The target was an SRPBCC domain-containing protein from the Bacteroidota/Chlorobiota group, possibly a single domain of it.

Target sequence: MKKSDPPIVIKTSFDIGTATLWKALTHLPEMKNWYFEMLEAFEARKGFKTSFKVNSEDRTFTHIWEVTEVVPGEKITYSWHFEEYPGSSTSTFEISGTDHQSELVLTVWVQEDFPPGIPEFKRESCIGGWEYFLHGNLKNYLSA

Starting nanobody, numbered sequentially along the chain: EVQLVESGGGLVQAGGSLRLSCVASGINSSDRLIAWYRQPPGNERDWVATIYEELKYYADSVKGRFTVSRDNAKNTLYLQMNSLEPEDTATYYCWDEDDDIWGQGTLVTVSS

Backbone model:
Amino acid sequence: MKKSDPPIVIKTSFDIGTATLWKALTHLPEMKNWYFEMLEAFEARKGFKTSFKVNSEDRTFTHIWEVTEVVPGEKITYSWHFEEYPGSSTSTFEISGTDHQSELVLTVWVQEDFPPGIPEFKRESCIGGWEYFLHGNLKNYLSA
Amino acid sequence: EVQLVESGGGLVQAGGSLRLSCVASGINSSDRLIAWYRQPPGNERDWVATIYEELKYYADSVKGRFTVSRDNAKNTLYLQMNSLEPEDTATYYCWDEDDDIWGQGTLVTVSS
Repeated sequence: MKKSDPPIVIKTSFDIGTATLWKALTHLPEMKNWYFEMLEAFEARKGFKTSFKVNSEDRTFTHIWEVTEVVPGEKITYSWHFEEYPGSSTSTFEISGTDHQSELVLTVWVQEDFPPGIPEFKRESCIGGWEYFLHGNLKNYLSA
Repeated sequence: EVQLVESGGGLVQAGGSLRLSCVASGINSSDRLIAWYRQPPGNERDWVATIYEELKYYADSVKGRFTVSRDNAKNTLYLQMNSLEPEDTATYYCWDEDDDIWGQGTLVTVSS
């Protein structure tokens, strides 16, 4: 993935209200159910930093996040990079809707190029991973 | 079976304006992510703008000068290019993300 690439954009709709969706996106116990089980800490507060490790194949990805923007109940942005590799991105979650129906738009912007030749950093792989989380896990979590 | 056809390119003076069209067939473009790219002479393709339903995104180099839009009745995407500069000289392509289909391109030349 390169800084010159278009943003990744994924839309998902839910039969639950915006407050419920916001909590699922920002409350650590809920995030551990659909997102990353190994998350150790998270707060929806500008400047909050967290780190956790994910293994994929024979590679380790030490995720490093910093929350850079919060509009409570509506929008959260965090930066995303890995200790083991160059490259960085931002992920923005935006919520709209009512108290019984909501829409999520995820927008991912590459800020610094990721290395070529790492399968997990291919654009197609990144889109597939977000679809797994948002269209799969999060939908199932909020429908239960 | 999916086809994208760009048109509207040409020669324009710096500071001028031009509107490109991308006519889609074999798909309904209204619920698809369609992007505009450009390839300057001797260079790689660069992303320009994206439209996805009501959402619109722009590369920093064109923000405030270019506008992407769609006419659903004509299944056509537009790129309105204003305040054109010589650096905007390129072949412009539209791209359908879902099927990874490119149009043939339309050449824009901006003279100084």

Every structure and binding effect described here was predicted by computation, not measured.

The first candidate changed the binder's Tyr57 to Phe. This CDR2 tyrosine lay against the target's Pro7, Val9, Thr107 and Trp109 and made a hydrogen bond to Thr107. The change was predicted to weaken binding, and the model could no longer place the nanobody reliably. Phenylalanine keeps the ring and lacks only the hydroxyl, so a polar tip seemed to help here, though not necessarily through that particular bond.

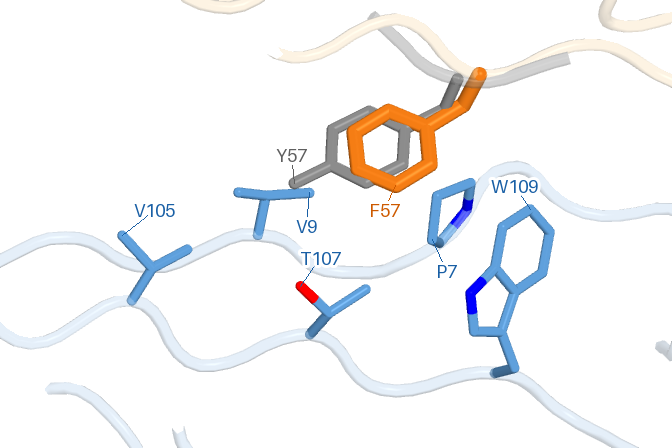
Tyr57 to Phe beside the target's Pro7, Val9, Thr107 and Trp109, with the old side chain gray, the new one orange and target residues blue. These views use one predicted model apiece and draw its polar contacts as dashes; the description keeps to bonds found in a majority of the models.

Next came Leu55 to Trp, also in CDR2, where the leucine rested on the target's Lys11 and Val105. By the model, this candidate was far less likely to bind, and its position on the target became uncertain. Those residues belong to strands, and a bulky, rigid indole may have been hard to fit against them.

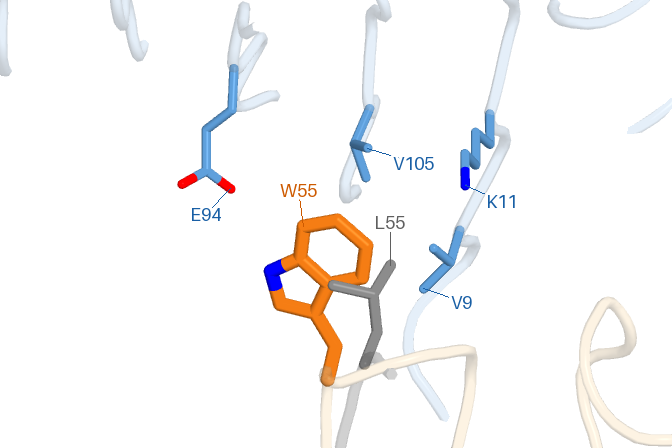
Leu55 to Trp, with the target's Val9, Lys11 and Val105.

Tyr52 to Pro was then paired with Tyr58 to Lys. Within CDR2, Tyr52 covered the target's Val9 and Lys11, while Tyr58 only grazed its Trp109. Together the changes were predicted to weaken binding greatly, and no dependable complex emerged. Proline removes a broad ring and restricts the backbone, but its effect could not be separated from that of the new lysine.

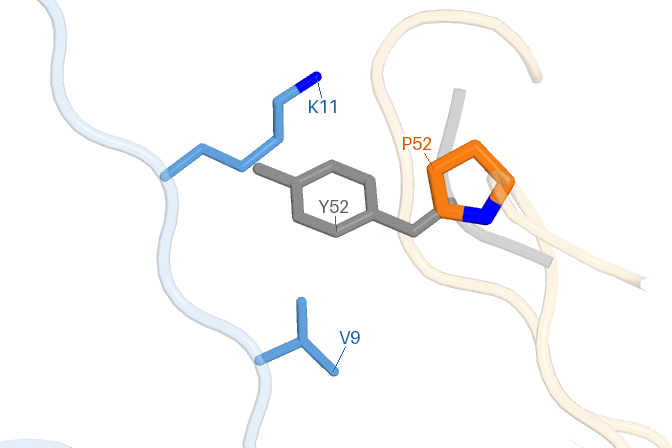
Tyr52 to Pro, laid onto the earlier design's pose, near the target's Val9 and Lys11.

Another candidate combined Tyr52 to Val with Leu55 to Asp, replacing side chains that between them covered the target's Val9, Lys11 and Val105. The model made it much less likely to bind and found no settled placement. An aspartate might in principle pair with Lys11, but the two changes together removed much of the nonpolar surface facing the strands, which probably mattered more.

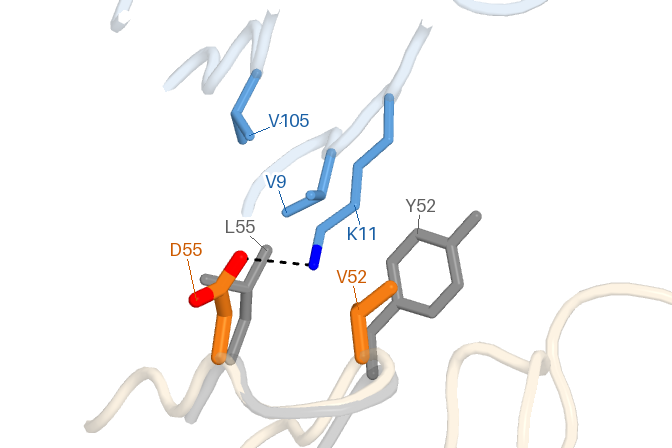
Tyr52 to Val and Leu55 to Asp, with the target's Val9, Lys11 and Val105.

Ile34 to Phe came together with Glu54 to Asp. Ile34, in CDR1, had no lasting contact with the target, whereas Glu54, in CDR2, formed a salt bridge with the target's Lys11 and sat near the like charge of its Glu103. Predicted binding weakened, and the docking became unreliable. The larger ring could have disturbed the nanobody's own packing, or the shorter acid could have reached Lys11 less easily; this candidate could not distinguish the two.

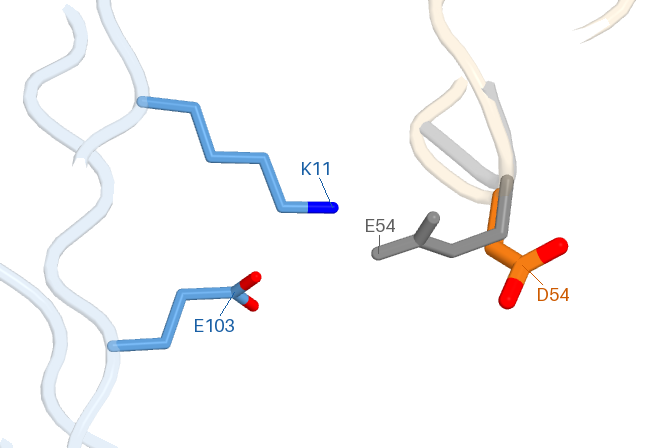
Glu54 to Asp, with the target's Lys11 and Glu103.

Tyr52 to Arg was tried alone, again replacing the ring that lay over the target's Val9 and Lys11. This was predicted to weaken binding sharply, with no trustworthy arrangement of the two proteins. The simplest reading was that the site favored the broad tyrosine ring, and a positive charge beside Lys11 may have added to the cost.

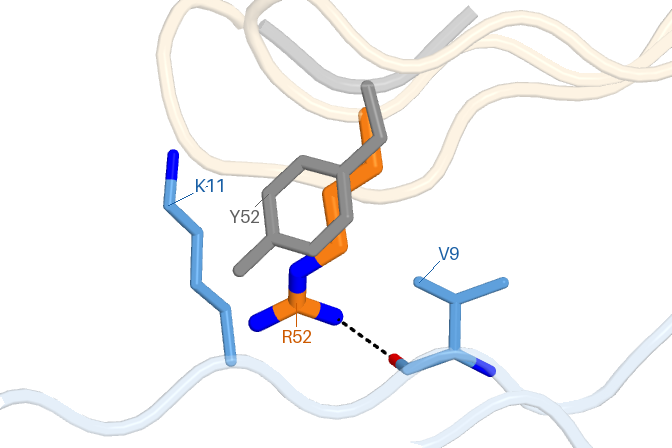
Tyr52 to Arg, with the target's Val9 and Lys11.

The following candidate carried Asp31 to Glu in CDR1 and Asp99 to Tyr in CDR3. Neither aspartate touched the target consistently. The pair was predicted to strengthen binding, and both changes went forward as the running best. Neither new side chain made a steady contact either, and the binder's framework residue Trp47 lost its contact with the target's Asp5. The contacts therefore did not explain the gain, and neither change could be credited alone.

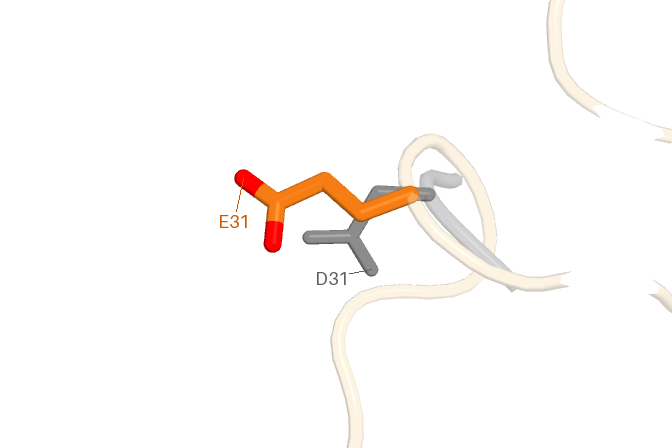
Asp31 to Glu, with no target residue close enough to be drawn.

On this new background, Tyr52 to Pro was combined with Leu55 to Thr, at the positions facing the target's Val9, Lys11 and Val105. The candidate was far less likely to bind than the running best, by the model, and could not be positioned with confidence. Both replacements are smaller than the originals and threonine is also more polar, so thinner coverage of the strands was a plausible shared cause.

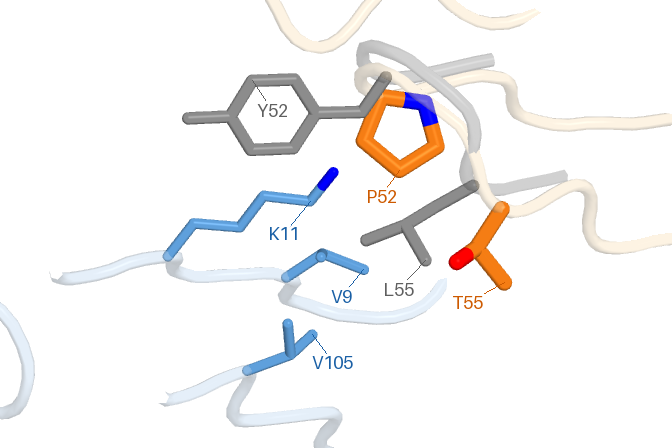
Tyr52 to Pro and Leu55 to Thr, with the target's Val9, Lys11 and Val105.

Tyr52 to Val by itself put a small hydrophobic side chain in place of the ring on the target's Val9 and Lys11. A large weakening of binding was predicted, and the placement was again uncertain. Valine brings no charge and none of proline's backbone restriction, which suggested that the size and shape of the tyrosine counted, beyond simple hydrophobicity.

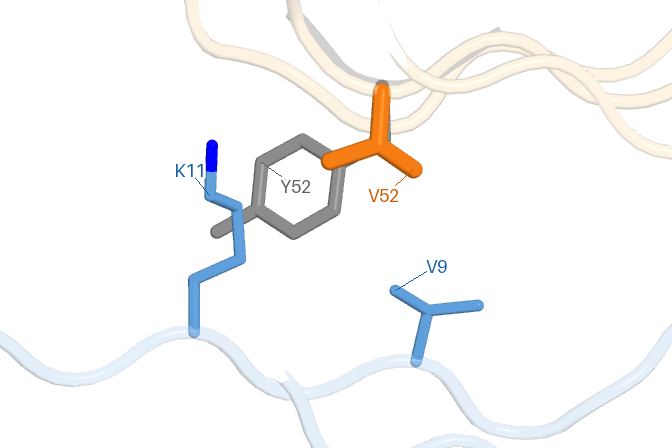
Tyr52 to Val, with the target's Val9 and Lys11.

Tyr57 to Phe returned, now with Tyr58 to Leu. The former tyrosine contacted the target's Pro7, Val9, Thr107 and Trp109, with a hydrogen bond to Thr107, and the latter just brushed Trp109. By the model, binding became much less likely, and no reliable complex formed. The drop was steeper than for Phe57 alone, but because the background had also changed, the difference could not be assigned firmly to Leu58.

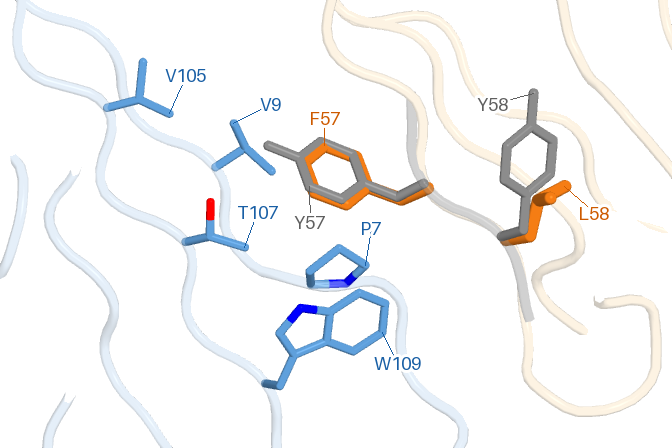
Tyr57 to Phe and Tyr58 to Leu, with the target's Pro7, Val9, Thr107 and Trp109.

Leu55 to Tyr then placed an aromatic ring where the leucine met the target's Lys11 and Val105. It was predicted to weaken binding severely and left the binding position unresolved. Since tryptophan had behaved similarly, this spot appeared to suit a compact aliphatic side chain better than a large flat one.

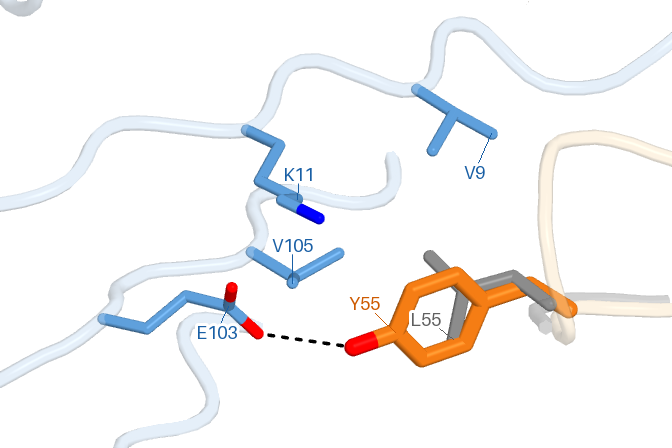
Leu55 to Tyr, with the target's Lys11, Glu103 and Val105.

The next candidate joined Leu33 to Met with Tyr52 to Glu. Leu33, in CDR1, made only glancing contact with the target's Val9, while Tyr52 lay on both Val9 and Lys11. The model judged it far less likely to bind and gave no firm placement. Glutamate complements a lysine in charge but is a poor cover for a valine. That fitted the other replacements of Tyr52, although the methionine's share remained unknown.

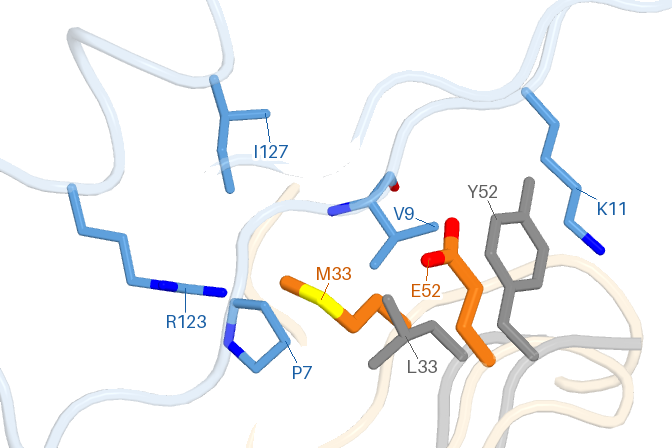
Tyr52 to Glu and Leu33 to Met, with target residues including Pro7, Val9 and Lys11.

Tyr52 to Lys and Leu55 to Glu introduced opposite charges at the two positions covering the target's Val9, Lys11 and Val105. Binding was predicted to be much weaker, and the model did not settle on a complex. Charged groups are costly to strip of water and the target's valines offer nothing in return, which may explain the result for the pair.

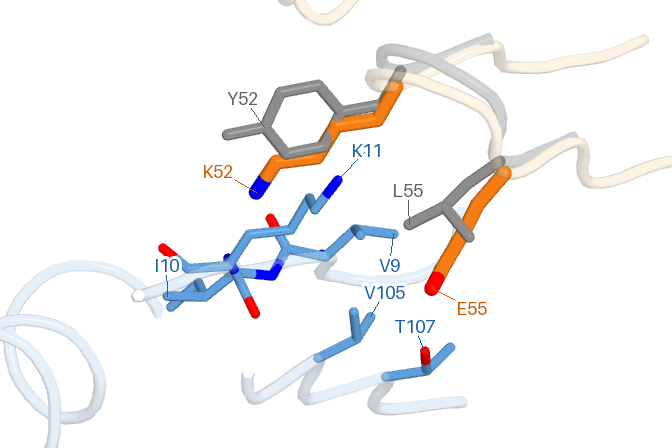
Leu55 to Glu and Tyr52 to Lys, laid onto the earlier design's pose, with the target's Val9, Lys11 and Val105.

Tyr57 to Trp enlarged the ring that sat among the target's Pro7, Val9, Thr107 and Trp109 and hydrogen-bonded to Thr107. This candidate was much less likely to bind, by the model, and its orientation could not be trusted. Taken with the phenylalanine result, it suggested that being aromatic was not enough, and that the site favored tyrosine's particular outline and polar tip.

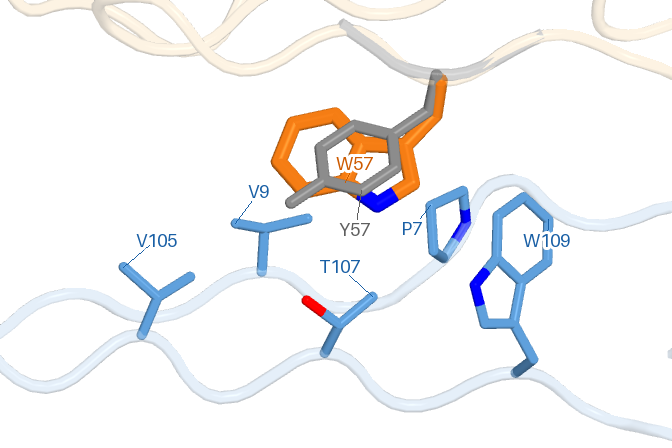
Tyr57 to Trp, laid onto the earlier design's pose, with the target's Pro7, Val9, Thr107 and Trp109.

Thr50 to Val altered a CDR2 residue that only skimmed the target's Pro6. The change was predicted to strengthen binding greatly, and it was carried forward in the running best. Val50 now nestled against both Pro6 and Pro7. Elsewhere, the binder's Leu33 closed onto the target's Val9, its Ala35 reached Pro6, and its Tyr37 gained a hydrogen bond to Asp5. The binder's Glu53 was no longer near the like charge of the target's Glu103, and Tyr57 gave up its hydrogen bond to Thr107, so that bond was evidently dispensable in this arrangement.

Valine is nearly the same shape as threonine, with a methyl in place of the hydroxyl. Proline rings offer a hydroxyl no partner, so the swap probably removed a poorly satisfied polar group and let the surrounding surface seat more closely.

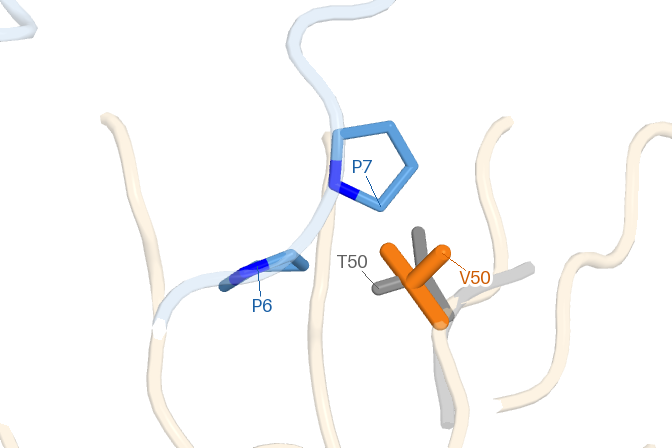
Thr50 to Val, with the target's Pro6 and Pro7.

Glu54 to Asp was then tried alone, shortening the acid that paired with the target's Lys11 and lay near its Glu103. Predicted binding was essentially unchanged, and the running best kept its glutamate. Asp54 preserved the salt bridge and was no longer close to Glu103, with no evident benefit. Either acid seemed to serve, which cast suspicion on Ile34 to Phe in the earlier pair, although that had been a different background.

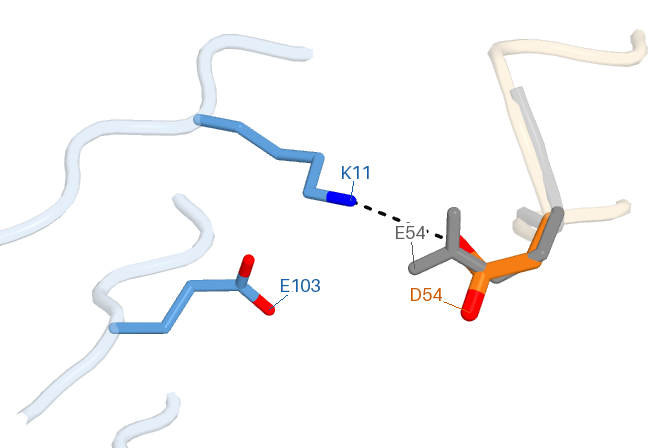
Glu54 to Asp, with the target's Lys11 and Glu103.

Asn28 to Ile was combined with Tyr52 to Val. Asn28, in CDR1, had no regular contact with the target, and Tyr52 by now rested only on the target's Val9. By the model, the candidate was less likely to bind than the running best. Ile28 made no steady contact and Val52 still touched Val9, but the binder's Val50 lost its contact with the target's Pro7. The interface may have loosened around the smaller side chain, though the pair left the cause open.

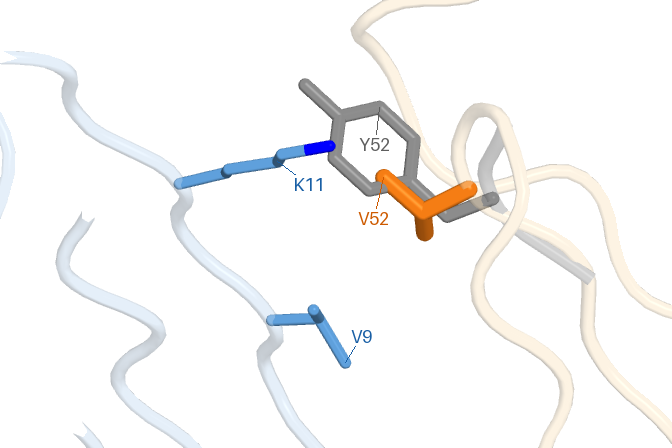
Tyr52 to Val, from the candidate that also carried Asn28 to Ile, with the target's Val9 and Lys11.

Tyr52 to Val was also made alone on the same running best, replacing the ring on the target's Val9. It was predicted to weaken binding, so the tyrosine stayed. Val52 maintained the contact with Val9, but the binder's Ala35 came away from the target's Pro6. The loss was milder than before Val50 was present, and the complex remained defined. Better packing at the prolines probably cushioned the change, while the full ring still helped to seat the neighboring residues.

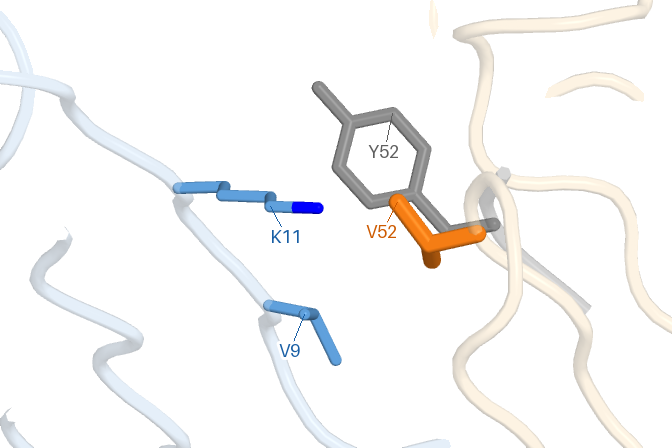
Tyr52 to Val as a single change, with the target's Val9 and Lys11.

The best design overall carried Asp31 to Glu, Thr50 to Val and Asp99 to Tyr. By the model it was far more likely to bind than the starting nanobody, and its interface was predicted with confidence.

Final sequence: EVQLVESGGGLVQAGGSLRLSCVASGINSSERLIAWYRQPPGNERDWVAVIYEELKYYADSVKGRFTVSRDNAKNTLYLQMNSLEPEDTATYYCWDEDYDIWGQGTLVTVSS

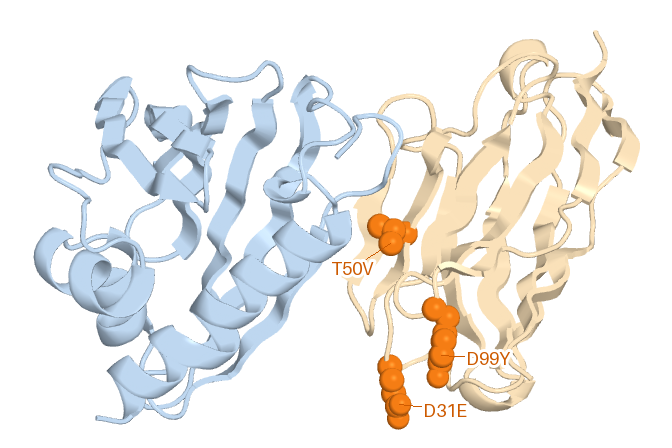
The whole final complex, with the target pale blue, the binder pale orange and the side chains that differ from the start as orange spheres.

The predictions favored a binder that fitted closely around the target's N-terminal loop and covered the adjoining strands. At the loop, the target's Pro6 and Pro7 called for nonpolar company, supplied by Val50 and Trp47, with Ala35 and Tyr37 also against Pro6. Valine in place of threonine at position 50 was the clearest predicted gain from a single change. Polar contacts secured the preceding residues: Tyr37 hydrogen-bonded to the target's Asp5, and Trp47 to the backbone of Ser4 and Asp5, with the binder's Asp46 alongside Ser4.

On the strands, the model preferred tyrosine at binder position 52, joining Leu33 over the target's Val9, and tyrosine at 57, against Pro7, Val9, Thr107 and Trp109. It preferred leucine at 55, on the target's Val105. The target's Lys11 was met by the acids at 53 and 54, with glutamate or aspartate serving about equally at 54. On the helix, CDR3 set Trp95 against the target's Arg123, while Glu97 formed a salt bridge with that arginine and touched Ile127, though neither binder position was varied.

The predictions argued against shrinking or charging Tyr52, putting a large aromatic at 55, and exchanging Tyr57 for another ring. Polar or charged residues at 55 also fared badly in the model, but only ever alongside a change at 52. Overall, the predictions favored keeping the CDR2 side chains that already fitted the strands and presenting a snug nonpolar surface to the two prolines.